The target is a bacterial IclR-ED domain-containing protein.

Target sequence: MKLSYIEDLIDDHGQITLGYMSPVGCVAIANDESNSLAMLKQRPGESLQQLLERLDCAIASAVEDGEYLDEINPH

Starting nanobody, numbered sequentially along the chain: EVQLVESGGGLVQAGGSLGLSCSASGLVGLIFEMGWYRQAPGKQREFVARINIAFNIKYADTVKGRFTISRDNAKNTVYLQMNSLKPEDTAVYYCSSKLIGGEEYWGQGTLVTVSS

All structures, and the effect of each sequence change, are computed rather than measured.

## Mutant 1

Replacing binder asparagine 56 with serine and glycine 101 with aspartate lowers predicted affinity relative to the starting design, our reference. In the reference, Asn56 in CDR2 only grazes target Gln15, while Gly101 in CDR3 forms a backbone-to-backbone hydrogen bond with target Ser36. Aspartate may disturb that pairing, but the mutant has no reliable pose to show it.

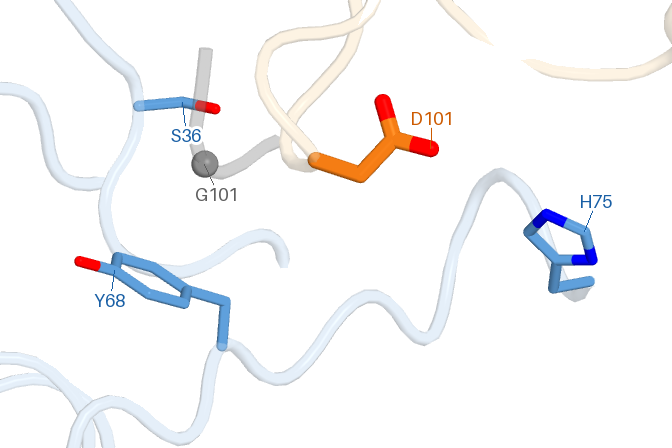
Glycine 101 to aspartate (old side chain gray, new orange), near target Ser36, Tyr68 and His75 (blue). Only one of the repeated predictions is pictured each time, with dashes for its possible hydrogen bonds; the text goes by what most predictions agree on, which may be fewer bonds.

## Mutant 2

Together, leucine 30 to serine, asparagine 52 to aspartate and isoleucine 100 to phenylalanine greatly hurt predicted binding. Binder Leu30 in CDR1 makes a backbone hydrogen bond to target Asn73, and Asn52 is peripheral. Binder Ile100 nestles against target residues 36–38 and 68–70, where a ring may fit poorly. The new contacts are uncertain.

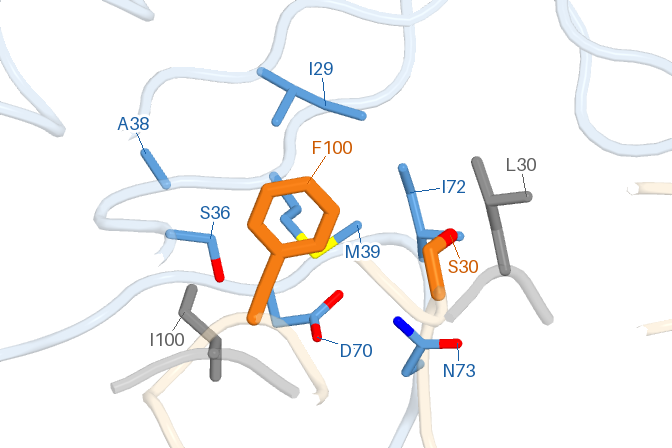
Isoleucine 100 to phenylalanine and leucine 30 to serine, overlaid on the reference pose near target Met39, Asp70 and Asn73.

## Mutant 3

Carrying alanine 54 to valine and isoleucine 100 to leucine, the binder is expected to attach less firmly. Its Ala54 only brushes target Thr17. Leucine keeps isoleucine's size and hydrophobicity but branches farther from the backbone, so shape may matter at 100, though no dependable pose confirms this.

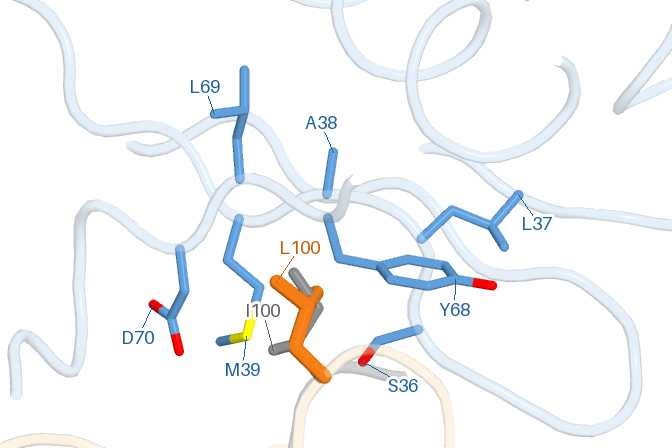
Isoleucine 100 to leucine, among target Ser36, Ala38, Tyr68 and Asp70.

## Mutant 4

With leucine 30 to glycine and glycine 101 to leucine, predicted affinity falls sharply. Both binder positions hydrogen-bond through their backbones, to target Asn73 and Ser36 respectively. Adding flexibility at one and bulk at the other could unsettle these bonds, but the mutant cannot be placed with confidence.

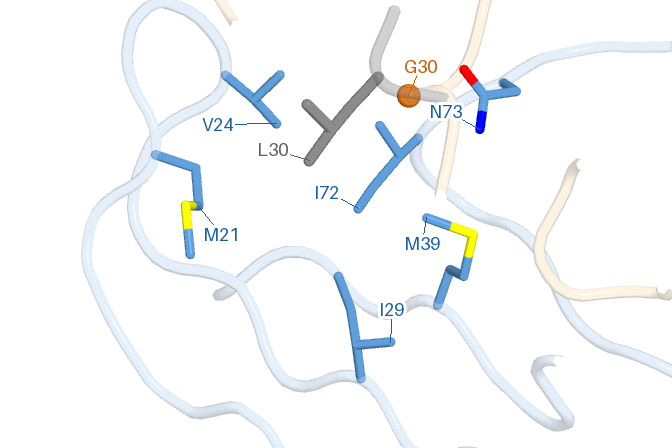
Leucine 30 to glycine, overlaid on the reference pose near target Met21, Ile72 and Asn73.

## Mutant 5

Phenylalanine 32 to threonine, paired with isoleucine 53 to leucine, badly hurts modelled binding. Binder Phe32 covers target Ile29, Asn31, Ser36 and Met39, and binder Ile53 rests on target Thr17 and Ile29. No clear pose emerges, but threonine is probably too small to cover what the ring does.

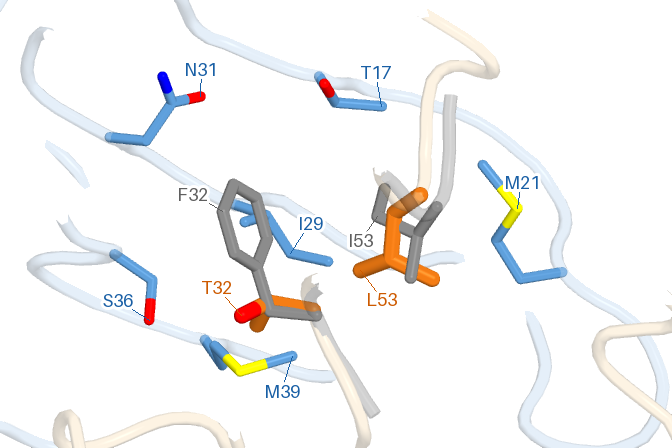
Isoleucine 53 to leucine and phenylalanine 32 to threonine, overlaid on the reference pose near target Thr17, Ile29 and Met39.

## Mutant 6

Carrying leucine 99 to phenylalanine, isoleucine 100 to proline and glutamate 103 to arginine, the binder is predicted to hold more firmly. This becomes the reference.

Binder Phe99 lies against target Asn73, which leucine only skimmed. Binder Pro100 makes a narrower set of contacts than isoleucine, with target Ser36, Met39 and Asp70. Where glutamate had no steady partner, binder Arg103 forms a salt bridge with that acidic Asp70. Binder Leu27 and Leu30 also gain target Pro74 and Met39 respectively, while Ile53 leaves target Thr17. Packing and charge pairing may both contribute.

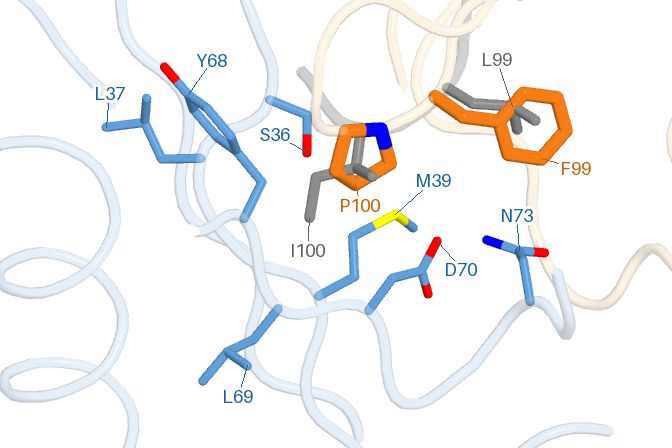
Isoleucine 100 to proline and leucine 99 to phenylalanine, with target Ser36, Met39, Asp70 and Asn73.

## Mutant 7

Under glycine 29 to serine and proline 100 to phenylalanine, predicted affinity drops steeply. Binder Gly29 has a backbone hydrogen bond to target Asn73, which serine could in principle keep. The pose is unresolved, but a bulky ring in place of compact Pro100 is again a suspect.

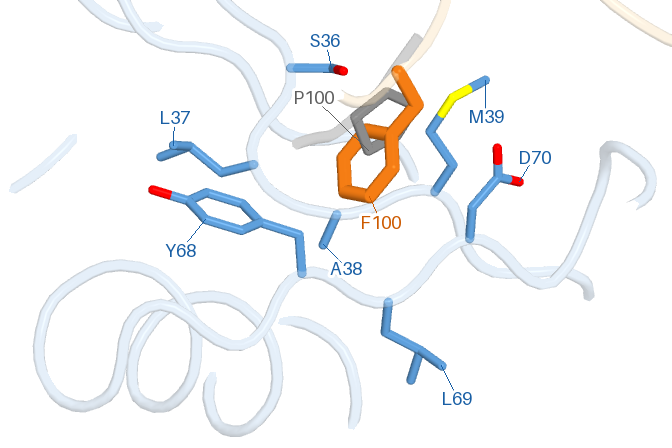
Proline 100 to phenylalanine, near target Ser36, Met39 and Asp70.

## Mutant 8

Combining valine 28 to asparagine with glycine 101 to phenylalanine greatly weakens computed binding. Binder Val28 only grazes target Asn73, and Gly101 now sits loosely by target Ser36 and Tyr68. With no trustworthy new pose, these faint contacts do not explain the loss.

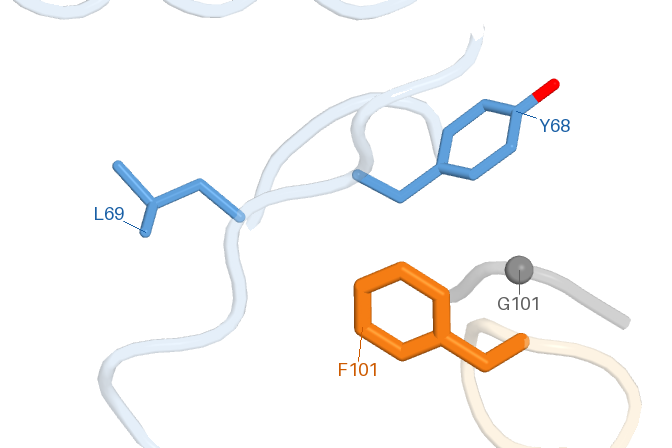
Glycine 101 to phenylalanine, beside target Tyr68 and Leu69.

## Mutant 9

Carrying leucine 30 to serine and alanine 54 to serine, the binder is expected to attach far less firmly. Its Leu30 now lies among target Met21, Met39 and Ile72, a hydrophobic patch that small, polar serine would fill poorly. Since binder Ala54 is marginal, position 30 is the likelier cause, although the pose is uncertain.

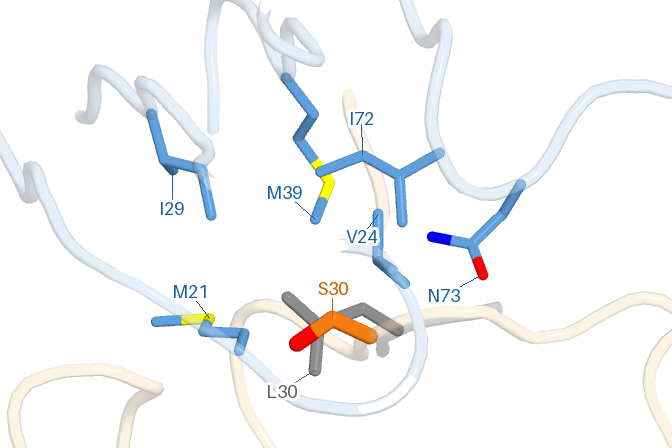
Leucine 30 to serine, near target Met21, Met39 and Ile72.

## Mutant 10

With glycine 29 to arginine and isoleucine 53 to valine, predicted affinity improves, and both replacements enter the reference. Binder Arg29 keeps the backbone bond to target Asn73 and adds packing on target Ile72 and Pro74. Its long aliphatic stem plausibly suits these nonpolar neighbors. Binder Val53 preserves isoleucine's current contacts with target Met21 and Ile29, and binder Phe32 regains contact with the latter.

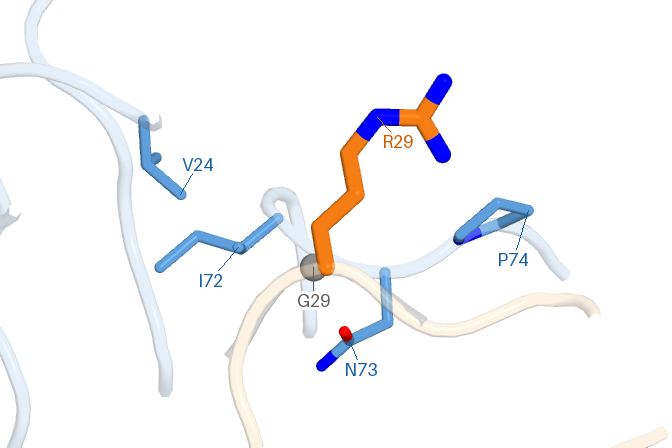
Glycine 29 to arginine, with target Ile72, Asn73 and Pro74.

## Mutant 11

Proline 100 to valine, together with glycine 101 to arginine, helps predicted binding and gives a new reference. Binder Val100 keeps target Met39 and Asp70 and trades Ser36 for Ala38 and Tyr68. Binder Arg101 lies along target Asn35 and Tyr68 and restores the backbone pairing with Ser36, so this position need not be glycine. Unlike proline, valine has a backbone NH and more freedom, which may help the loop settle. Target Met39 also exchanges binder Leu30 for Phe32.

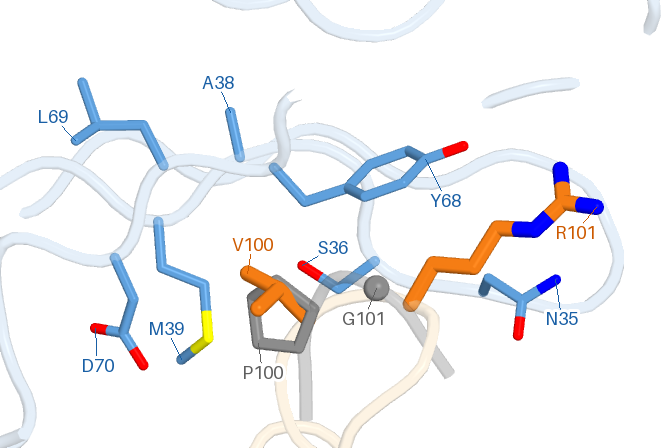
Proline 100 to valine and glycine 101 to arginine, with target Asn35, Ser36, Ala38 and Tyr68.

## Mutant 12

Carrying arginine 29 to phenylalanine and phenylalanine 99 to leucine, the binder is predicted to hold much more weakly. Removing its Arg29 should relieve a like-charge approach to target Lys41, yet no net benefit appears. Losing the binder's Phe99 ring from target Asn73 may be costly, though no reliable pose is available.

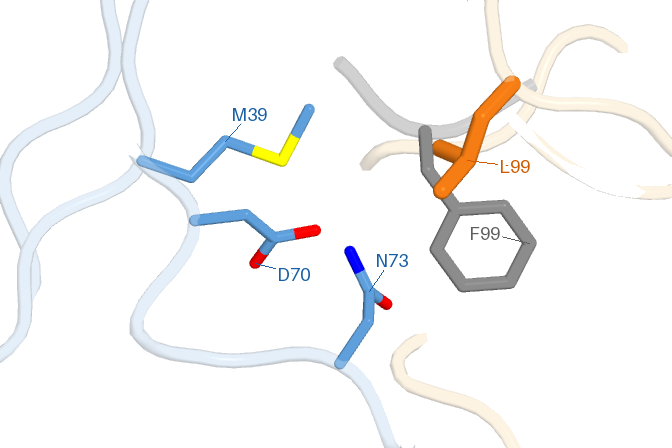
Phenylalanine 99 to leucine, near target Met39, Asp70 and Asn73.

## Mutant 13

For arginine 29 to threonine with valine 100 to methionine, predicted affinity is severely compromised. Binder Thr29 gives up target Pro74 but adds a hydrogen bond to the Ile72 backbone. Binder Met100 keeps valine's contacts and adds target Ser36 and Leu37, while binder Arg101 loses its backbone pairing with Ser36. Extra contacts may not repay the loss of that pairing.

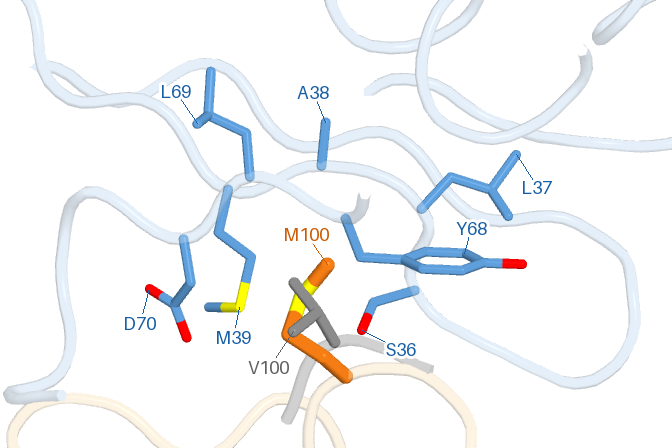
Valine 100 to methionine, among target Ser36, Leu37, Met39 and Tyr68.

## Mutant 14

Changing leucine 30 to asparagine and arginine 101 to asparagine greatly hurts modelled binding. Short, polar asparagine is probably a poor substitute both for binder Leu30 on target Met21 and Ile72 and for Arg101 along target Asn35 and Tyr68. The mutant's own contacts cannot be assigned.

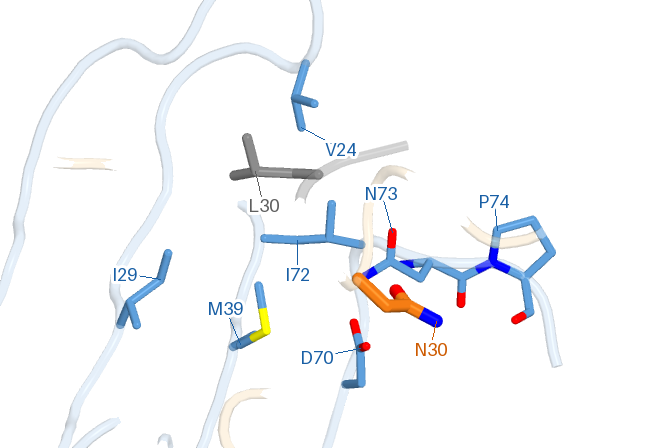
Leucine 30 to asparagine, overlaid on the reference pose near target Val24, Ile72 and Asn73.

## Mutant 15

Carrying valine 28 to phenylalanine, phenylalanine 99 to alanine and valine 100 to phenylalanine, the binder is expected to attach far less firmly. Its position 28 stays peripheral, and Ala99 offers target Asn73 a backbone hydrogen bond instead of a ring. Binder Phe100 touches more of the target than valine and hydrogen-bonds to Ser36. However, binder Phe32 leaves target Met39, and Arg101 swaps its backbone pairing with Ser36 for a different hydrogen bond. Bulk at 100 may displace its neighbors.

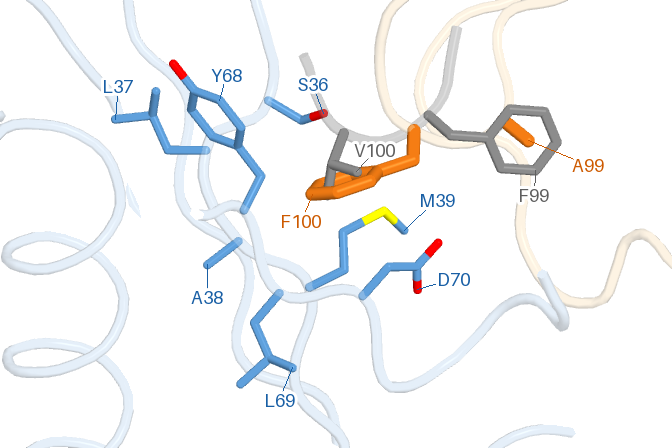
Valine 100 to phenylalanine and phenylalanine 99 to alanine, with target Ser36, Met39, Tyr68 and Asp70.

## Mutant 16

With arginine 29 to phenylalanine and phenylalanine 32 to proline, predicted affinity falls a long way. Binder Phe29 keeps arginine's contacts with target residues 72–74, whereas Pro32 no longer reaches target Ile29 or Asn31. Binder Val100 also loses target Ala38 and Met39, and Arg101 loses target Asn35. New peripheral contacts apparently cannot offset this thinner central packing.

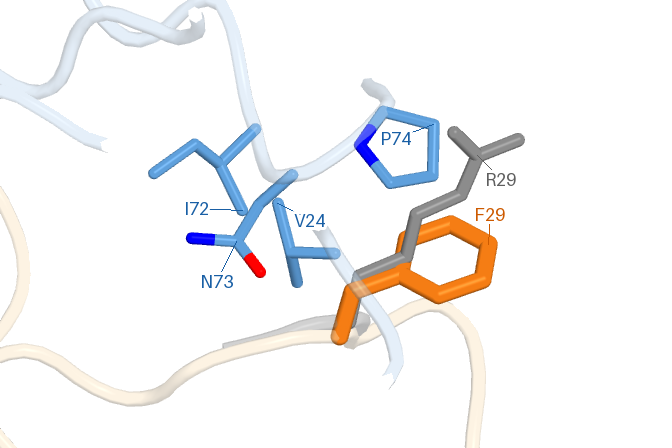
Arginine 29 to phenylalanine, beside target Ile72, Asn73 and Pro74.

## Mutant 17

Valine 100 to histidine, with arginine 103 to methionine, strongly hurts predicted binding. Binder His100 retains only target Tyr68. Binder Phe32 loses target Ile29 and Met39, and Arg101 loses its backbone pairing with target Ser36. Binder Arg103 only brushes target His75 in the reference, and methionine finds no partner, so the polar ring at 100 is the likelier cause.

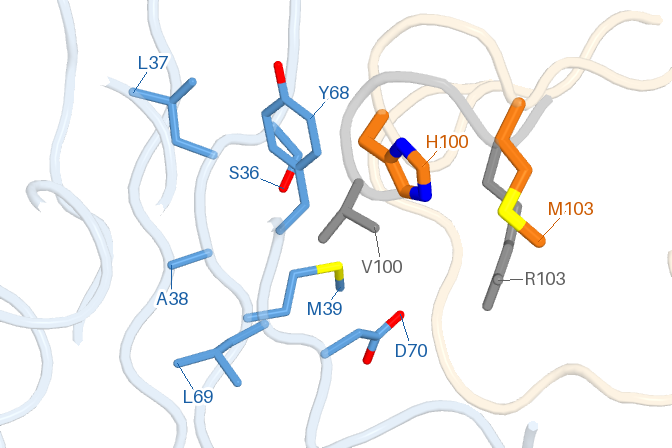
Valine 100 to histidine and arginine 103 to methionine, with target Ala38, Met39, Tyr68 and Asp70.

## What the target wants

The best design is mutant 11, predicted to bind far better than the start. It carries Arg29, Val53, Phe99, Val100, Arg101 and Arg103.

Final sequence: EVQLVESGGGLVQAGGSLGLSCSASGLVRLIFEMGWYRQAPGKQREFVARINVAFNIKYADTVKGRFTISRDNAKNTVYLQMNSLKPEDTAVYYCSSKFVRGREYWGQGTLVTVSS

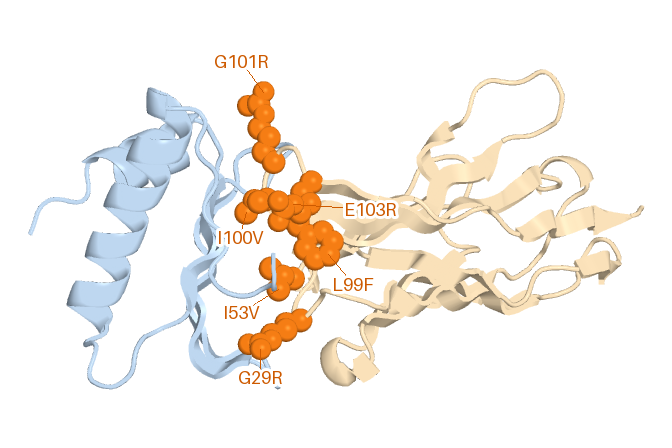
The final complex, with the target pale blue, the binder pale orange and side chains that differ from the start as orange spheres.

Every mutant changes several positions, so individual preferences remain inferences. In the binder's CDR1, the predictions favor arginine at 29 and leucine at 30, packing on target Ile72 while their backbones hydrogen-bond to Asn73, with Leu27 on target Pro74. They favor phenylalanine at binder position 32, across target Ile29, Asn31, Ser36 and Met39. In CDR2, valine at 53 suits target Met21 and Ile29.

In CDR3, they favor phenylalanine at 99 against target Asn73 and a compact hydrophobic residue at 100, with valine fitting between target Ala38, Met39, Tyr68 and Asp70. Arginine at binder position 101 covers target Asn35 and Tyr68 while pairing with the Ser36 backbone. The salt bridge from binder Arg103 does not persist, so its value is unclear.

The predictions argue against small or polar residues at binder position 30, removing the rings at 32 or 99, and long or aromatic side chains at 100, even where they add contacts.